The target was flagellar FliJ protein from a hydrothermal vent metagenome, possibly one domain of it: MKKFNFKLEPLLEYRQRLEDILRKDLAEAGRLLDVEEGKLKSLKVTHRDSITEVERLKGEDNNTEELKLYYNYLVGLKGYMEEQSLMVARSREVYEGQRQKLVESARERRSVELVKERAQRLHETEENREDQKITDDIGSSRFIRGAIIEKS

The starting design was a 72-residue minibinder: DKKVIKKLKKELEDIPDSDDFWASNKLLLKVMNQYKSTSSSSGDDDDDDAKKEARKLIKQLKKKIAKFFAKR

Structure prediction before any mutation:
């Protein structure tokens, strides 16, 4: 029985290693995206709570200076929220790029795997064919081969 | 509640003026959450003092954060 040797095994190993690296890269990009999304969420909560505080202050007398502080704060905070939204968008683009690289890498690895699976089936078919050929030769040469077995 | 406000006040004192915006914003969220929690309690006198201290910290933090807006 001949041992099955897949000629593209080094390529399959390379594709598997590349896929593992890309999985780690995607996980890191996801972590960084989560950080930026958390920052934006914190700004949205702060903004919402500050609007609630402004509404409370409007119901009180003599709060003109405090209201000015909070309105100036809200304007500045909205600027931060706009910039952070851009940071989230950029981080999401990086994440999606890494995800697409992983999807492509997985497809390429699977293509090599399918070639290996076909080669394995062809190897198994050829081994069966050789086994049948040996059996047929024994039957066709029975006089010669039978004499050898009986002399042993 | 007073212990939590005092701890948060110490955290504000430990933040250098030249630190980043996000540390100050994180502390502001902690103080605002504590203020909401204190406001949902019954009208205990200790709760009123905690509310006043929380309000002062919120003002201090908003003023500190506003300095970052001017630097942009």
């Amino acid at each position: 029985m001949k041992k099955f040797n897949f000629k593209l095994e080094p390529l399959l190993e390379y594709r598997q290693r590349l896929e593992d690296i890309l999985r780690k890269d995607l996980a890191e990009a996801g972590r960084l995206l989560d950080v930026e999304e958390g920052k934006l969420k914190s700004l949205k909560v702060t903004h919402r709570d500050s609007i609630t505080e402004v509404e409370r202050l409007k119901g009180e007398d003599n709060n003109t200076e405090e209201l000015k502080l909070y309105y100036n704060y809200l304007v500045g905070l909205k600027g931060y929220m706009e910039e952070q939204s851009l940071m989230v968008a950029r981080s999401r683009e990086v994440y999606e790029g890494q995800r697409q690289k992983l999807v492509e890498s997985a497809r390429e690895r699977r293509s090599v795997e399918l070639v290996k699976e076909r080669a394995q089936r062809l190897h198994e078919t050829e081994e069966n064919r050789e086994d049948q050929k040996i059996t047929d030769d024994i039957g066709s040469s029975r006089f010669i081969r039978g004499a050898i077995i009986e002399k042993s | 509640d007073k212990k939590v406000i005092k701890k948060l006040k110490k955290e504000l004192e430990d933040i250098p003026d030249s630190d980043d915006f996000w540390a100050s914003n994180k502390l502001l969220l902690k103080v605002m959450n504590q203020y909401k929690s204190t406001s949902s309690s019954s009208g205990d006198d200790d709760d009123d003092d905690a509310k006043k201290e929380a309000r002062k910290l919120i003002k201090q933090l908003k003023k500190k954060i506003a300095k970052f807006f001017a630097k942009r």

Nothing was tested at the bench; all structures and effects on binding are model predictions.

The binder laid its second and third helices against a helical face of the target. From the second, Phe21 and Trp22 gathered around target Leu43, Asn25 hydrogen-bonded to target Ser42 and Thr46, and Leu29, Met32 and Lys36 continued toward target Asp49. From the third, Lys62, Ile65 and Phe69 met a strip formed by target Tyr70, Tyr73, Leu77 and Tyr80.

## Trial 1: position 25

Asn25Gln left predicted binding about the same. The longer amide still hydrogen-bonded to target Thr46, bonded to the backbone of Ser42 and reached Leu43. Either amide seemed to suit this polar spot, and Asn25 stayed.

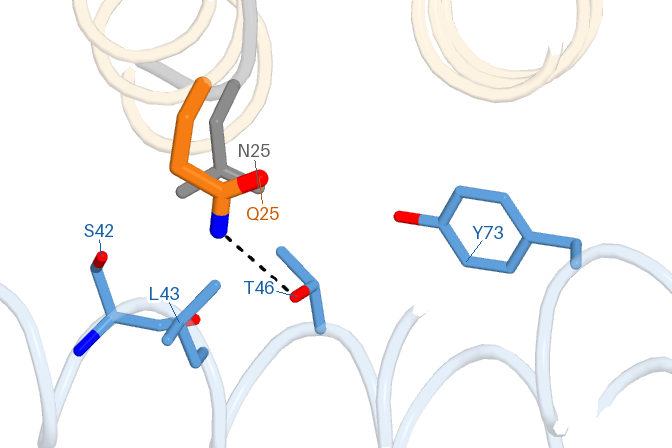
Asn25Gln beside target Ser42, Leu43 and Thr46, with the old side chain gray, the new orange and target residues blue. Only one of the repeated predictions is pictured each time, with dashes for its possible hydrogen bonds; the text follows the consensus of the predictions, so the two can differ.

## Trial 2: position 29

Leu29Trp was predicted to weaken binding sharply. Leucine had nestled against target Ser42, Val45 and Thr46, whereas the variant could not be placed reliably. The indole may have been too bulky, and the edit was dropped.

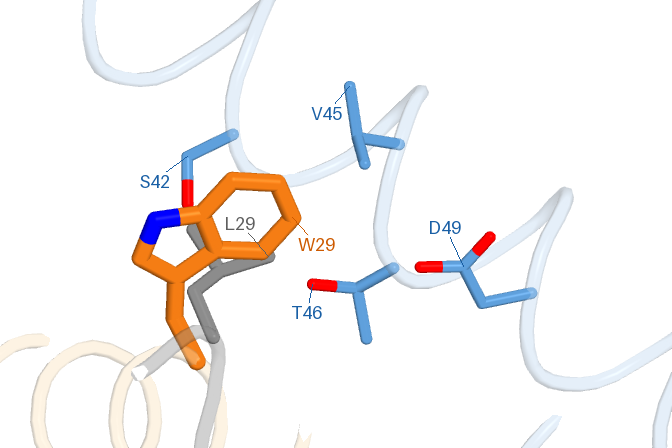
Leu29Trp with target Ser42, Val45, Thr46 and Asp49.

## Trial 3: positions 28 and 29

Leu28Gln/Leu29Met came out far behind in the prediction, without a dependable binding mode. Leu28 had only grazed target Thr46 and Tyr73, but may have supported the binder's fold; Leu29's branched shape may also have mattered. Neither edit could be blamed alone, and both leucines stayed.

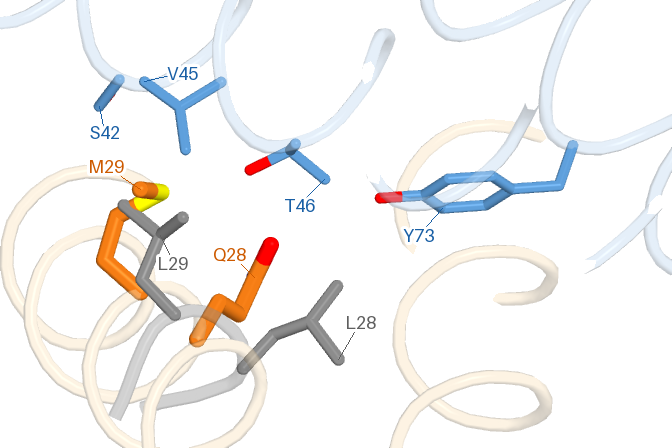
Leu28Gln/Leu29Met overlaid on the earlier pose, near target Ser42, Val45, Thr46 and Tyr73.

## Trial 4: position 36

Lys36Glu made no clear difference in silico. Lysine had formed a salt bridge with target Asp49 while sitting near the like-charged Arg48. Glutamate held no lasting contact, so losing an attraction and a repulsion may have balanced out. Lys36 remained.

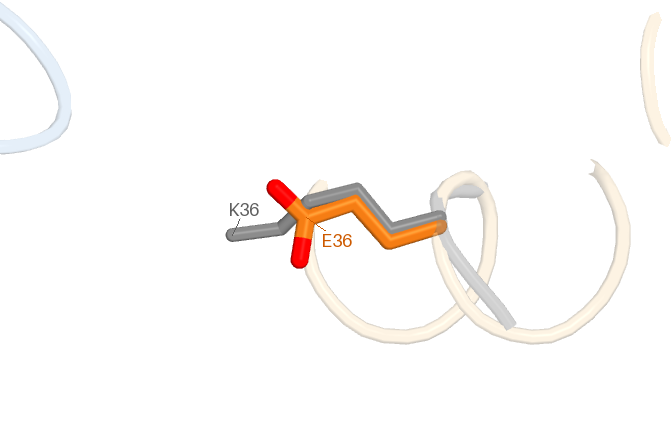
Lys36Glu, with the old binder overlaid on the new pose and no target residue near enough to draw.

## Trial 5: position 35

Tyr35Lys underperformed badly in silico and was discarded. Tyrosine had merely brushed target Glu53 and Arg56, yet the variant found no trustworthy pose. A positive charge near Arg56 might have been unwelcome, though such slight contacts hardly explained the size of the loss.

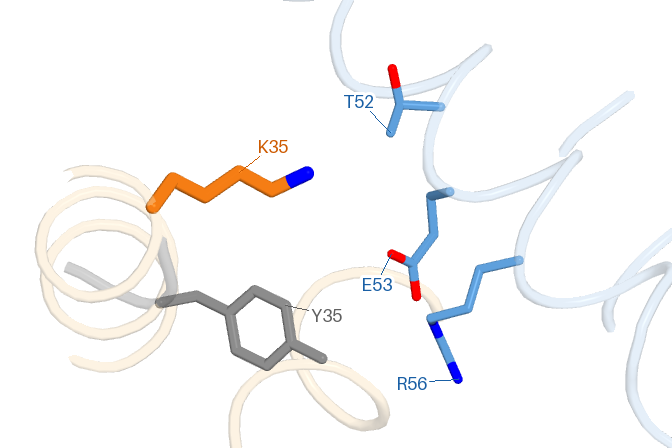
Tyr35Lys overlaid on the earlier pose, near target Thr52, Glu53 and Arg56.

## Trial 6: position 65

Ile65Met was predicted to strengthen binding and entered the working design. Both side chains lay against target Tyr73, but flexible, sulfur-bearing methionine may have fitted the ring better. Elsewhere, binder Trp22 reached target Tyr80, and binder Arg55 gained salt bridges to target Glu60 and Glu66.

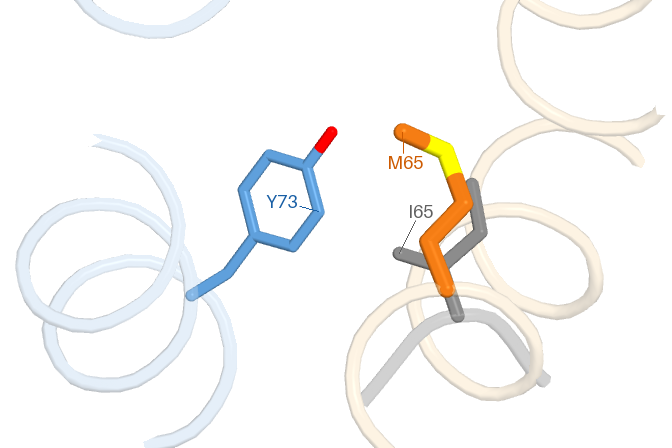
Ile65Met against target Tyr73.

## Trial 7: positions 32 and 62

Met32Phe/Lys62Ile outperformed the working design in silico, and both edits were carried forward. Phe32 kept methionine's contact with target Asp49 and added Ser50. Ile62 gave up lysine's hydrogen bond to target Ser50 and salt bridge to Glu53, but added Leu69 to its packing against Tyr70 and Tyr73. A nonpolar side chain plausibly suited that hydrophobic patch, though the two edits could not be credited separately. Binder Arg55 lost its new salt bridges.

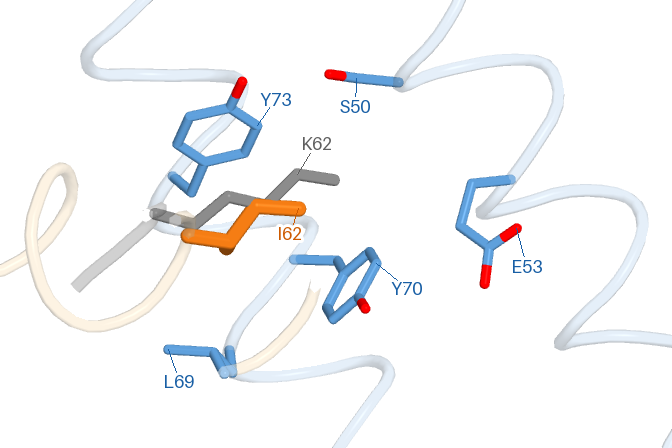
Lys62Ile with target Ser50, Glu53, Leu69, Tyr70 and Tyr73.

## Trial 8: positions 35 and 62

Tyr35Ile/Ile62Lys came out behind in the prediction and was not kept. The restored lysine regained target Ser50 but lost Leu69, while Ile35 made no persistent contact. This fitted a preference for isoleucine at 62, although the edit at 35 could have contributed.

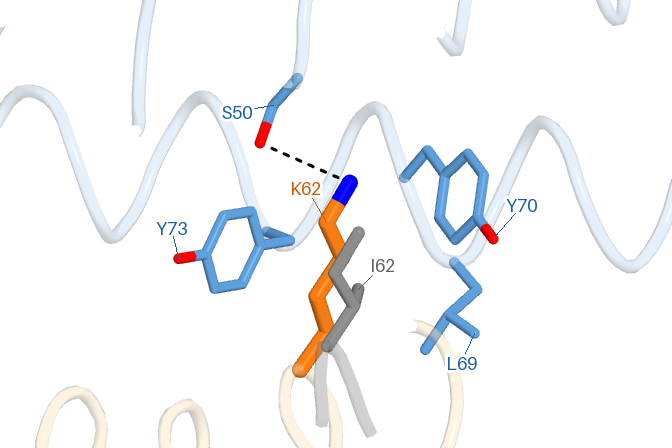
Ile62Lys with target Ser50, Leu69, Tyr70 and Tyr73.

## Trial 9: positions 63 and 64

With Lys63Glu/Lys64Leu, predicted binding held level. Glu63 leaned on target Leu69 as lysine had, suggesting that this contact did not depend on charge. Position 64 stayed clear of the target either way. Both lysines were retained.

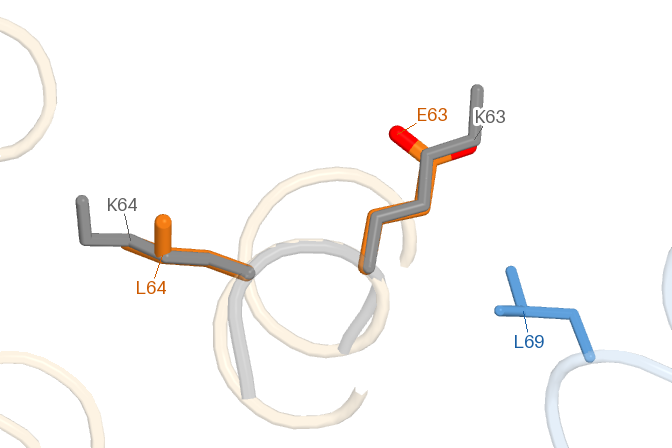
Lys63Glu/Lys64Leu near target Leu69.

## Trial 10: position 35

Tyr35Glu performed on a par with the working design in silico. Glutamate might have paired with target Arg56, but it formed no stable contact, and losing tyrosine's light touch had no evident cost. It was not adopted.

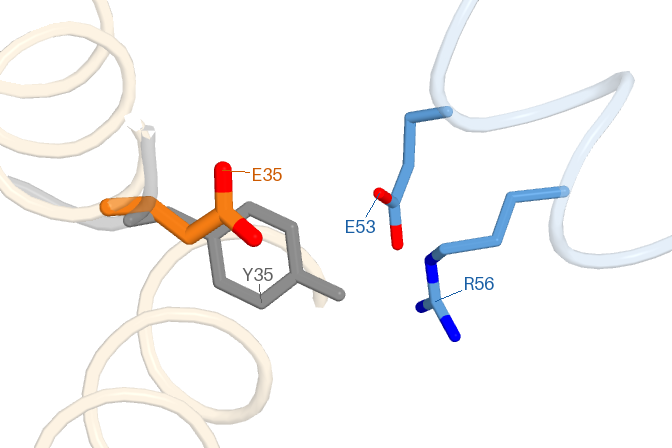
Tyr35Glu near target Glu53 and Arg56.

## Trial 11: positions 21 and 36

Phe21Leu/Lys36Asp came out about even in the prediction. The smaller Leu21 kept target Tyr80 but lost Leu43, and Asp36, like glutamate before it, let go of target Asp49 and Arg48. These contacts appeared dispensable, but the working design stayed as it was.

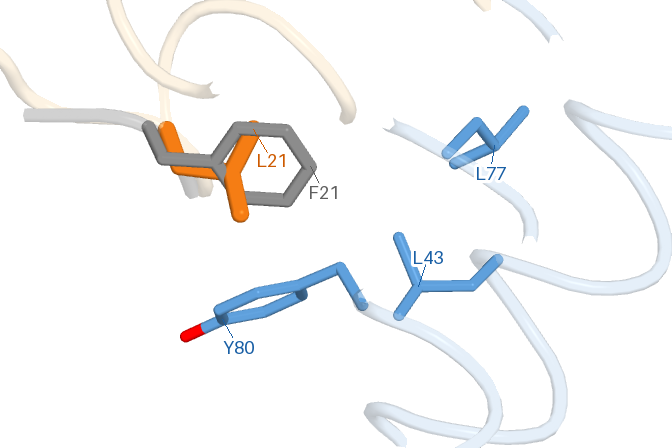
Phe21Leu with target Leu43, Leu77 and Tyr80.

## Trial 12: position 35

Tyr35Asn had no appreciable effect on predicted binding and was set aside. The small, neutral amide did not engage the target, again suggesting that tyrosine's ring contributed little at this edge.

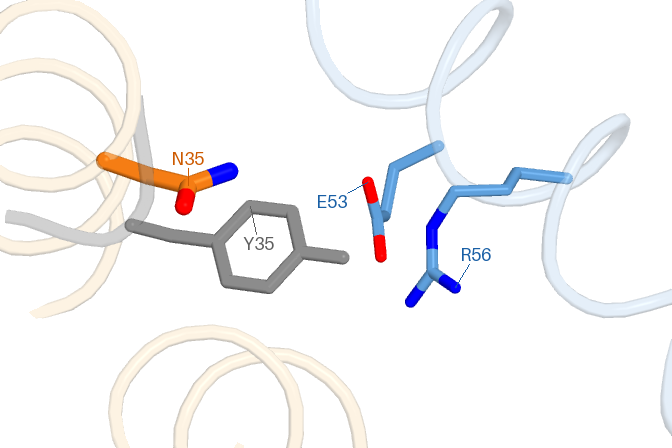
Tyr35Asn near target Glu53 and Arg56.

## Trial 13: positions 58 and 59

Ile58Arg/Lys59Tyr neither gained nor lost ground in silico. Where isoleucine had skimmed target Glu53 and Tyr70, arginine formed a salt bridge with Glu53 but approached the positive Arg56, perhaps cancelling the benefit. Tyr59 rested on target Glu66 and Leu69 just as lysine had. Neither edit was kept.

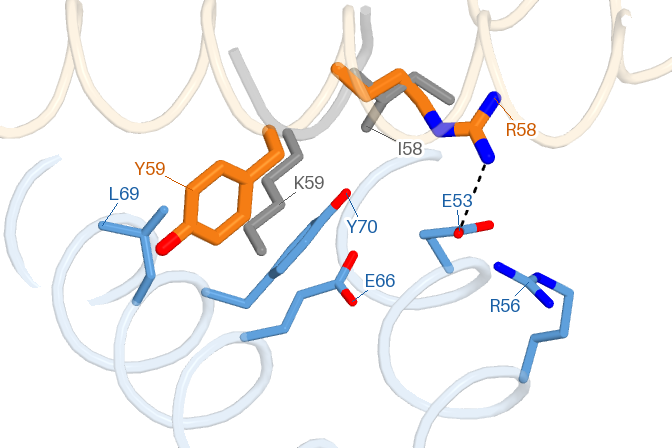
Ile58Arg/Lys59Tyr with target Glu53, Arg56, Glu66, Leu69 and Tyr70.

## Trial 14: position 72

Arg72His left predicted binding essentially unchanged. The shorter histidine lost both the packing on target Tyr80 and the salt bridge to Glu83, so these contacts from the binder's tail probably counted for little. Arg72 stayed.

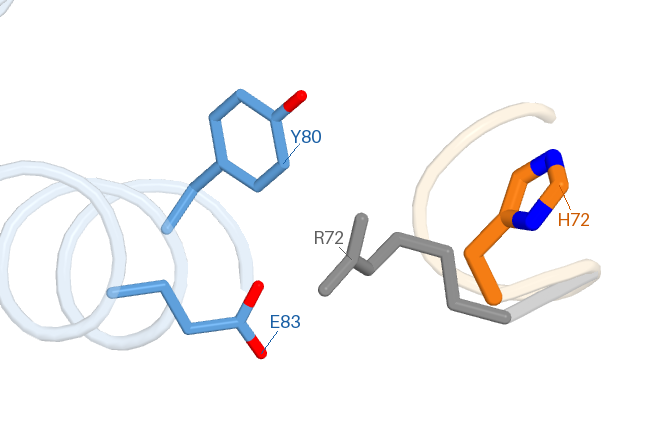
Arg72His near target Tyr80 and Glu83.

## Trial 15: positions 35 and 59

Tyr35Asp/Lys59Asn was predicted to weaken binding greatly and was rejected. No reliable complex emerged. Since glutamate and asparagine had been tolerated at 35, one suspect was the loss of a long side chain at 59 against target Glu66 and Leu69. Both new residues also tend to destabilize helices, and the cause remained unresolved.

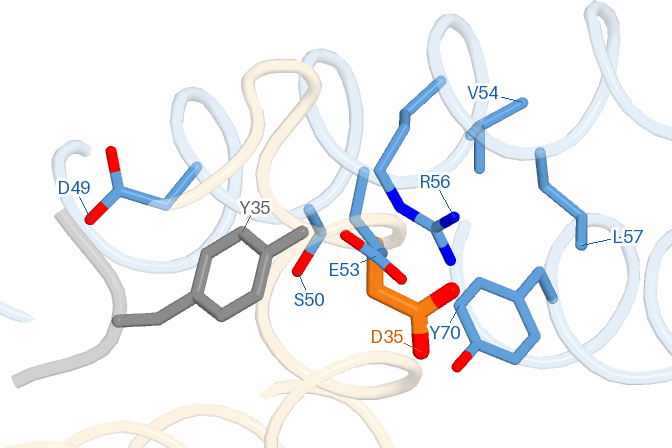
Tyr35Asp overlaid on the earlier pose, near target Asp49, Ser50, Glu53 and Arg56.

## Trial 16: position 68

Phe68Tyr matched the working design in silico. Both rings lay against target Tyr80, and the added hydroxyl found no partner on the target. Phe68 was retained.

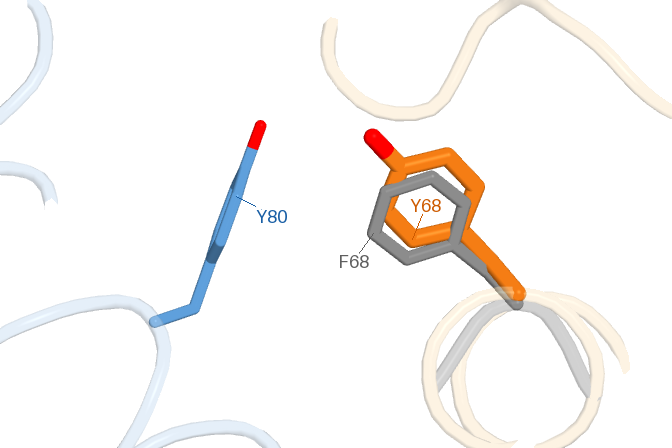
Phe68Tyr against target Tyr80.

## The resulting design

The best design carried Met32Phe/Lys62Ile/Ile65Met and came out far ahead of the start in the prediction, with a confidently modelled interface: DKKVIKKLKKELEDIPDSDDFWASNKLLLKVFNQYKSTSSSSGDDDDDDAKKEARKLIKQLIKKMAKFFAKR

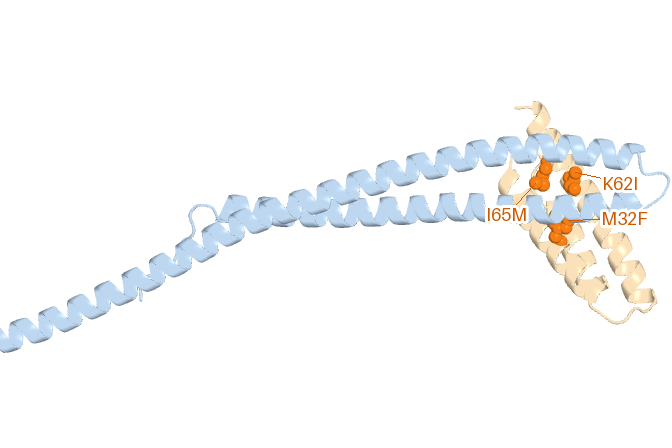
The final complex, with the target pale blue, the binder pale orange and side chains changed from the start as orange spheres.

## What this target wants

The predictions favored nonpolar coverage of the target's tyrosine-rich strip: binder Ile62 on Leu69, Tyr70 and Tyr73, Met65 on Tyr73, and aromatic rings at 68 and 69 on Tyr80, although Phe69 was never varied. On the binder's second helix, they favored keeping an amide at 25 for target Ser42 and Thr46, and leucine at 29 against Val45. Phe32, which arrived together with Ile62, covered target Asp49 and Ser50, while the unedited Trp22 and a hydrophobic residue at 21 completed the interface around target Leu43 and Tyr80.

Peripheral salt bridges from binder positions 36, 58 and 72 brought no clear predicted benefit. The predictions argued against tryptophan at 29, lysine at 35, and the pairs Leu28Gln/Leu29Met, Tyr35Ile/Ile62Lys and Tyr35Asp/Lys59Asn. Overall, they favored well-fitted hydrophobic packing over additional charge pairs.